# Editing an antibody Fv against a Caulobacteraceae nuclease

The target is a nuclease from Caulobacteraceae, possibly a single domain of it: MVGALALMSFAGAAHAQSVCQGSAPSVGVEIHGPVLQVLDSERLCVALGATPDQWVEVRLAPEPLQKTSAYPANRGSLMAVAFAQNITCKIVGAEGGLPVATCKVDDQSVRALTRQPAAYTAGQAWR

The starting Fv, with each chain numbered sequentially: VH: EVKLEESGAELVRPGASVTLSCAASGYTFTISLVHWVKQPPVGGLEWIGTLFPYNGFQAYNQNFKGRATLTADKSSSTAYMELRSLTSEDSAVYYCTREKLSFSGSYRSYGLDYWGQGTSVTVSS VL: DIQMTQSPSSLSASLGGKVTITCQSSQDVGKYRGWYQHKPGKGPRLLIHYTDKLGPDIPSRFSGSGSGRDYSFSISNLEPEDTATYYCLQDRPFLRTFGAGTKLELK

Every structure and outcome here is a computed prediction, and no binding has been measured.

## Trial 1

The starting design is the first parent, and it receives VH F57→W/VH F103→D/VL Y32→R. In CDR-H2, VH F57 rests against target M79, F83 and W126. In CDR-H3, VH F103 lies across target P34, A47, G49 and A50, while VL Y32 in CDR-L1 only grazes target Q85 and D106.

The variant is a far poorer predicted binder, and the parent stays. It cannot be placed reliably on the target, so its new contacts are unknown. Putting a charged aspartate on a nonpolar patch is a plausible cause, but the other edits may share the blame.

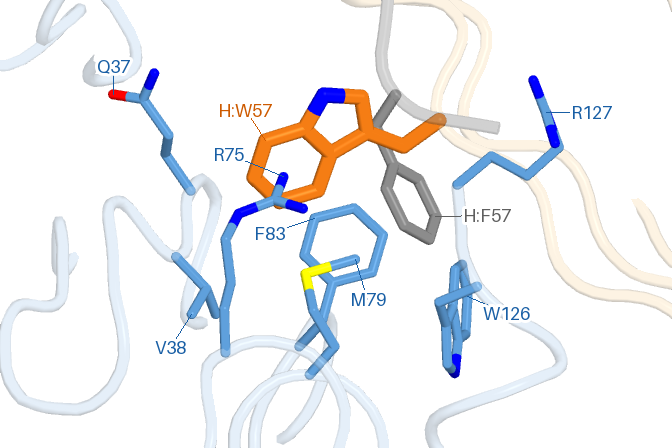
VH F57→W near target M79, F83 and W126, with the old side chain gray, the new one orange and target residues blue. Dashes in these pictures mark polar contacts in a single prediction; the text goes by what most predictions agree on, which may be fewer bonds.

## Trial 2

Next comes VH I31→K/VH F103→W. VH I31, in CDR-H1, touches target A50 and W55, adjoining the patch covered by VH F103.

This pair also gives a much poorer predicted binder with no dependable pose, and it is dropped. Tryptophan keeps an aromatic surface but may be too bulky, while lysine brings a charge to a hydrophobic contact. The trial cannot separate these effects.

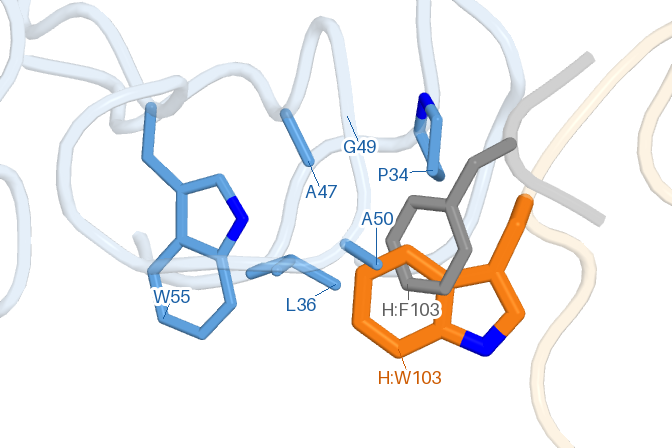
VH F103→W beside target P34, A47, G49 and A50.

## Trial 3

The edits VL Y32→R/VL R92→T alter residues with little contact. VL Y32 brushes target Q85 and D106, and VL R92, in CDR-L3, just reaches target D106.

As a predicted binder the variant is about equal to the parent, which is retained. VL R32 forms a salt bridge with target D106 and a hydrogen bond to target Q85, which VL T92 grazes. Other contacts appear, including VH L33 with target A84, but VH F57 loses target W126 and VL F94 loses target A80. Gains and losses may cancel. A surface salt bridge also often adds little, because both charges must shed water to form it.

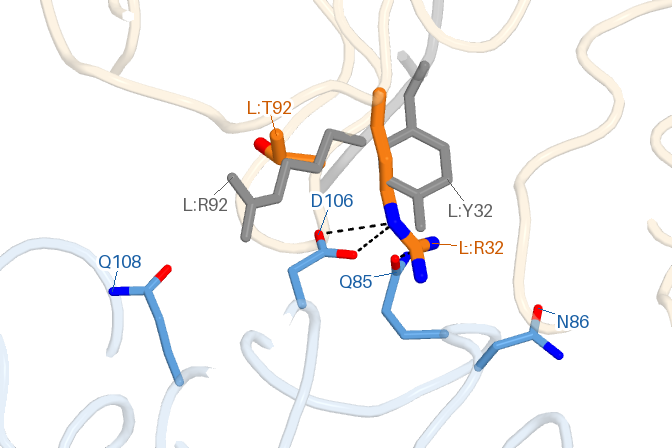
VL Y32→R/VL R92→T with target Q85, N86, D106 and Q108.

## Trial 4

The single edit VH Y54→I replaces a CDR-H2 tyrosine that leans on target V19 and W55.

The result is a comparable predicted binder, so the tyrosine stays. VH I54 touches the same target residues, while a few contacts shift elsewhere. The position seems to need hydrophobic bulk more than a ring or a hydroxyl group.

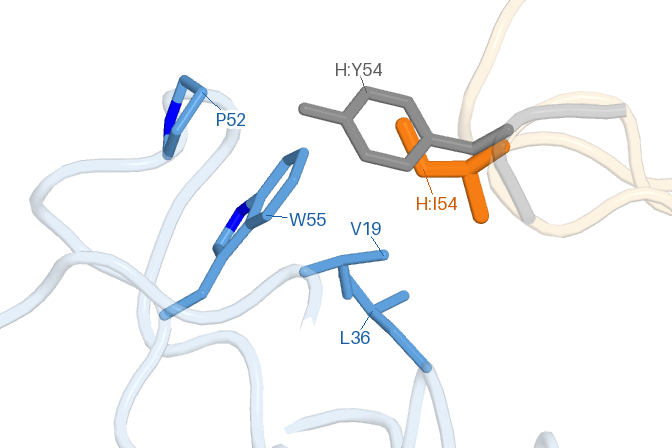
VH Y54→I next to target V19, L36, P52 and W55.

## Trial 5

This trial tests VH F103→W/VL P93→D. VH F103 covers target P34, A47, G49 and A50, and VL P93 in CDR-L3 makes glancing contact with target Q85.

A far poorer predicted binder results, and neither edit is kept. There is no trustworthy pose to inspect. The tryptophan is shared with trial 2, which makes it the leading suspect, although neither trial tests it alone.

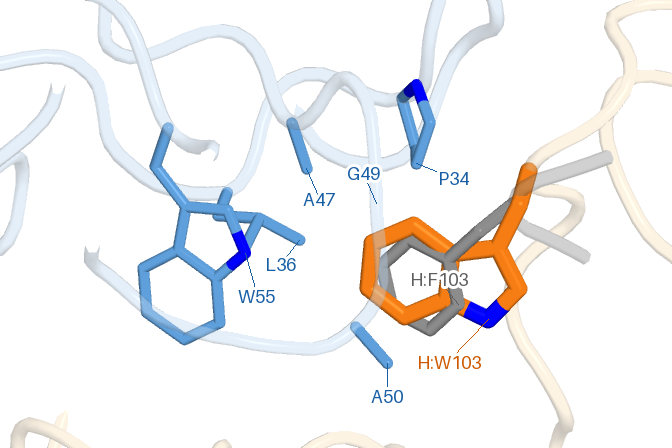
VH F103→W among target P34, L36, A47, G49, A50 and W55.

## Trial 6

Neighbors in CDR-L3 change together in VL P93→N/VL F94→Q. The proline skims target Q85, and the phenylalanine sits on M79 and A80 in a target helix.

The variant is a better predicted binder and becomes the parent. VL N93 rests on target A80, while VL Q94 touches target A80 and W126 and hydrogen bonds to the backbone of target F83. In addition, VH R108 meets target Q85, and VL Y32 settles against target D106.

Glutamine can pack with its methylene groups while its amide satisfies an exposed backbone group, which may explain the gain. Removing the proline could also let the loop adjust, so neither edit can be credited alone.

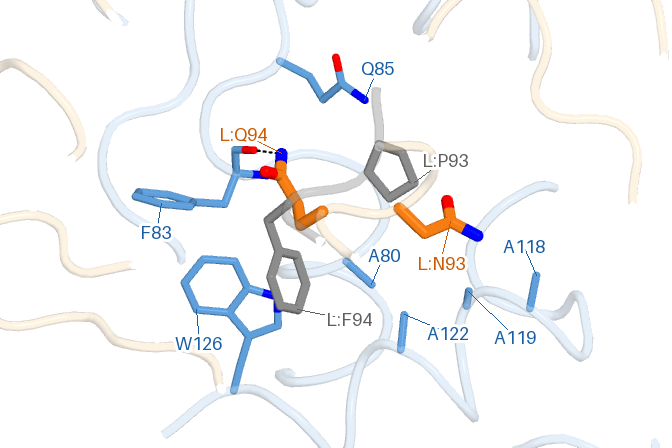
VL P93→N/VL F94→Q with target A80, F83, Q85, A122 and W126.

## Trial 7

The new parent receives VH L33→I/VH Q58→T/VH R108→S. VH L33 in CDR-H1 touches target F83. VH Q58 in CDR-H2 lies against target R127, and their backbones are hydrogen bonded. VH R108 in CDR-H3 rests on target A84 and Q85.

Together the edits make a better predicted binder, and all are carried forward. VH I33 reaches target A84 as well as F83, and VH T58 keeps the backbone bond to target R127. VH S108 pairs its backbone with that of target N86 and hydrogen bonds to target D106. VH L101 gains target P34, VL Y50 replaces VL Y32 against target D106, and VH Y107 loses its bond to target N86.

The small serine may let CDR-H3 fit more closely along the target strand, though its contribution is not isolated.

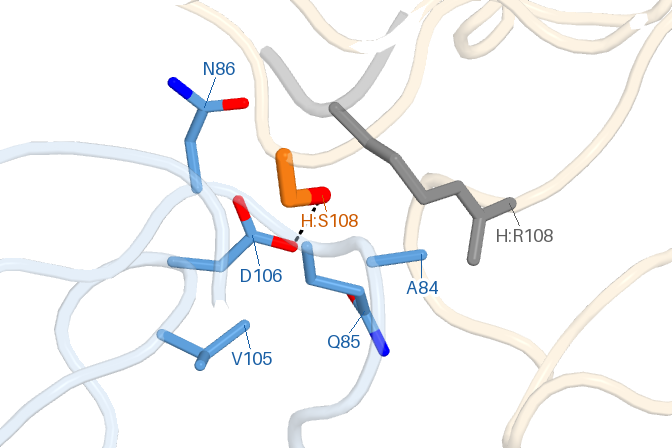
VH R108→S near target A84, Q85, N86 and D106.

## Trial 8

Both edits in VH F103→P/VH S108→G fall in CDR-H3. The phenylalanine covers the patch around target P34 and G49, and the serine bonds to target N86 and D106.

The variant is a much poorer predicted binder and is discarded. Its placement is too uncertain to show contacts. Losing both the ring and the hydroxyl could be costly, and a rigid proline combined with a flexible glycine may reshape the loop.

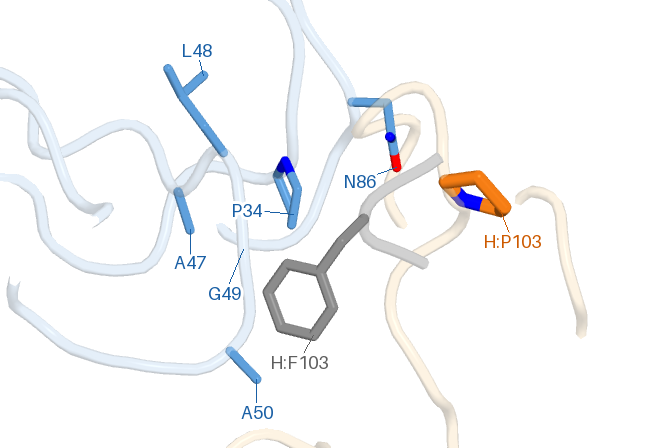
VH F103→P, overlaid on the parent's pose, beside target P34, A47, G49 and A50.

## Trial 9

The edits VH S108→R/VL N93→P restore two starting residues. In the parent, VH S108 bonds to target N86 and D106, and VL N93 touches target A80 and A122.

Going back yields a poorer predicted binder, so the parent stands. VH R108 only grazes target N86, and VL P93 lies on target Q85. VL Y50 loses target D106. The unedited VL Q94 gains target A122 but loses target W126 and its bond to the target F83 backbone. This suggests that the glutamine's fit depends on its surroundings, and that at least one of the replaced residues matters.

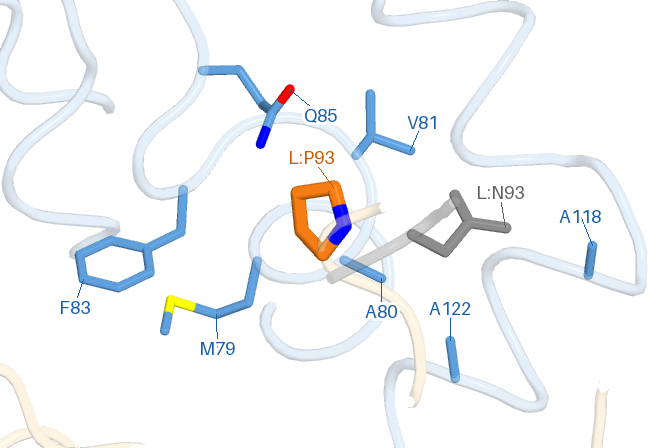
VL N93→P near target A80, F83, Q85 and A122.

## Trial 10

VH F57→P is made alone. In the current parent, this phenylalanine contacts target A14, Q37, M79 and F83.

The proline variant is a better predicted binder and takes over as parent. VH P57 rests on target W126, without the phenylalanine's other partners, so the contacts do not readily explain the gain. Proline restricts the backbone and may steady CDR-H2 just where VH T58 pairs with target R127.

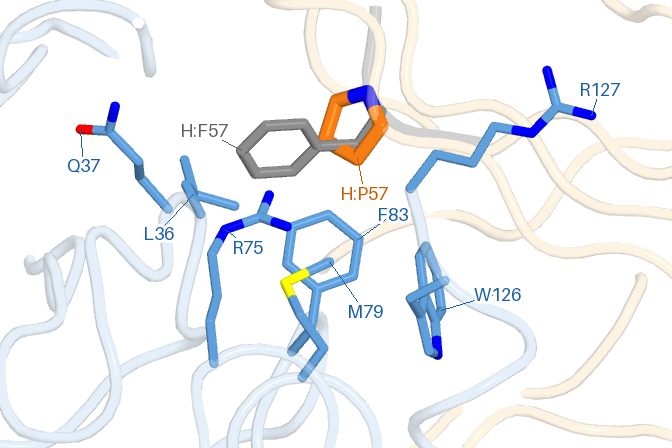
VH F57→P with target Q37, M79, F83, W126 and R127.

## Trial 11

This trial combines VH F103→N/VH G105→L/VL L95→F. VH F103 still covers target P34, A47, G49 and A50. Nearby, VH G105 makes backbone hydrogen bonds to target H32 and N86, and VL L95 in CDR-L3 touches target A122.

The combination is a far poorer predicted binder and is set aside. VH N103 hardly reaches target P34, and VH L105 leans on target H32 without the glycine's bonds. VH S102 and VL Y32 lose their bonds to target N86 and Q85, respectively. VL F95 adds target A125, but gains on VL apparently cannot offset the losses around CDR-H3.

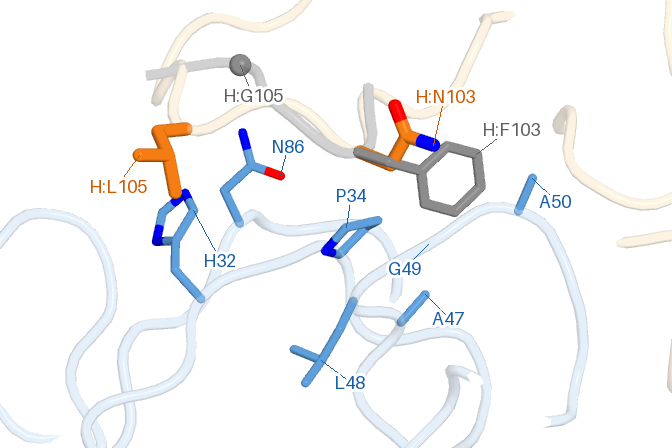
VH F103→N/VH G105→L beside target H32, P34, A47, G49 and N86.

## Trial 12

The next pair is VH N55→D/VH S102→Y. In this parent, VH N55 in CDR-H2 lightly touches target V19, L36 and Q37, while VH S102 in CDR-H3 makes a backbone hydrogen bond to target N86.

The outcome is a poorer predicted binder, leaving the parent unchanged. VH D55 merely brushes target V19, and VH Y102 skims target P34 and N86 without the hydrogen bond. The large tyrosine may displace the backbone, though the added negative charge could also contribute.

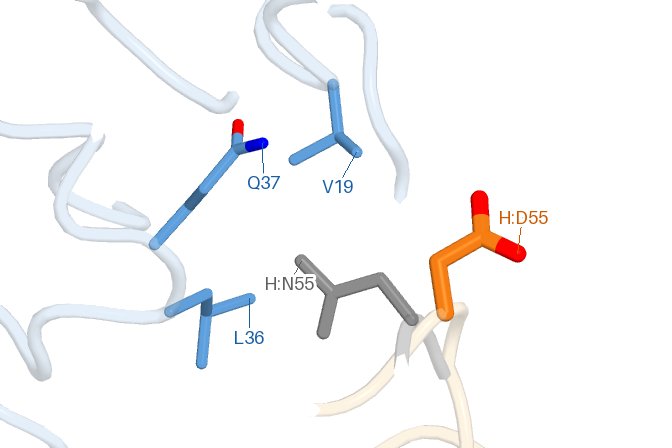
VH N55→D near target V19, L36 and Q37.

## Trial 13

VH F103→H, on its own, changes the ring that lies over target P34, A47, G49 and A50.

This edit is enough to make a far poorer predicted binder, and phenylalanine is kept. VH H103 touches only target L48 and G49. The losses spread, as VH I31 leaves target A50, VH Y60 no longer rests on target R127, and VL Y32 stops packing against target Q85.

Proline, alanine and glycine offer a largely nonpolar surface, for which histidine is probably too small and polar. A need for phenylalanine's size and hydrophobicity would also fit the aspartate, asparagine, proline and tryptophan variants, although those carry other edits.

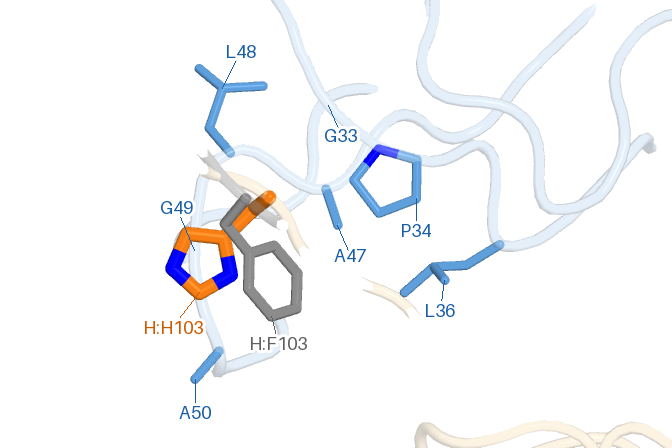
VH F103→H among target P34, A47, L48, G49 and A50.

## Trial 14

In VH T58→Q/VH L101→P, the replaced threonine pairs backbone to backbone with target R127. The leucine, in CDR-H3, sits against target L36 and A84.

Compared with the parent, this is a much poorer predicted binder, and it is not adopted. VH Q58 contacts target M79, F83 and W126 in place of the backbone pairing, and VH P101 touches target P34 and L36. VH Y54 gains target P52, but VH P57 loses target W126, VH A59 loses target A125, and VH G105 loses its bond to target H32.

An earlier parent makes the backbone pairing with VH Q58, so glutamine is not inherently incompatible with it. The new proline may distort CDR-H3, or glutamine may fit less well beside VH P57.

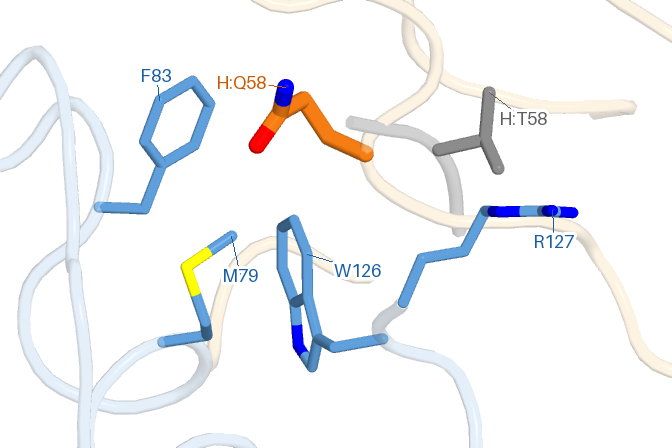
VH T58→Q with target M79, F83, W126 and R127.

## The resulting design

The best design overall comes from trial 10: VH: EVKLEESGAELVRPGASVTLSCAASGYTFTISIVHWVKQPPVGGLEWIGTLFPYNGPTAYNQNFKGRATLTADKSSSTAYMELRSLTSEDSAVYYCTREKLSFSGSYSSYGLDYWGQGTSVTVSS VL: DIQMTQSPSSLSASLGGKVTITCQSSQDVGKYRGWYQHKPGKGPRLLIHYTDKLGPDIPSRFSGSGSGRDYSFSISNLEPEDTATYYCLQDRNQLRTFGAGTKLELK

It carries VH L33→I/VH F57→P/VH Q58→T/VH R108→S and VL P93→N/VL F94→Q. It is a far better predicted binder than the start, and its interface is modelled with confidence.

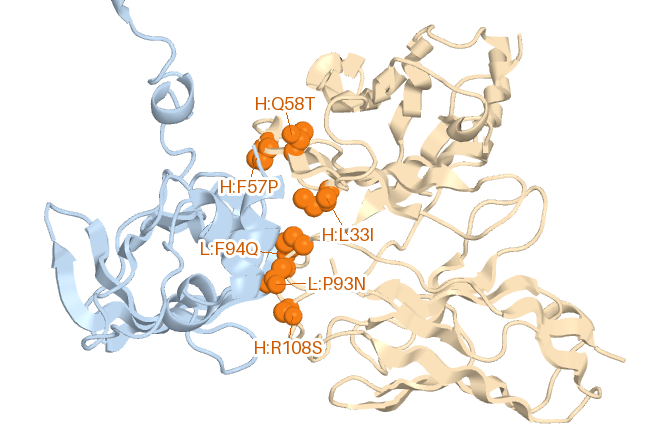
The final complex, with the target pale blue, the binder pale orange and side chains that differ from the start as orange spheres.

## What this target wants from a binder

The predictions most clearly favor phenylalanine at VH 103, over target P34, A47, G49 and A50. Further hydrophobic contact comes from VH I31, I33, F52, Y54 and L101, which together cover target V19, L36, A50, W55, F83 and A84. At VH 54, isoleucine serves about as well as tyrosine.

Around this core, the favored design uses compact residues and hydrogen bonds, many involving the backbone. VH S102, G105 and S108 engage target N86, while VH S108, VL Y32 and VL Y50 bond to target D106. Proline is preferred to phenylalanine at VH 57, beside the backbone bonds from VH T58 and Y60 to target R127 and A125. The neutral amides VL N93 and Q94 are favored as a pair near target A80 and F83.

The predictions argue against replacing VH F103 and, less certainly because those edits come in combinations, against adding proline to CDR-H3 or enlarging its small residues. The variant with a salt bridge to target D106 shows no predicted gain, so a new contact is best judged alongside what the rest of the interface gives up.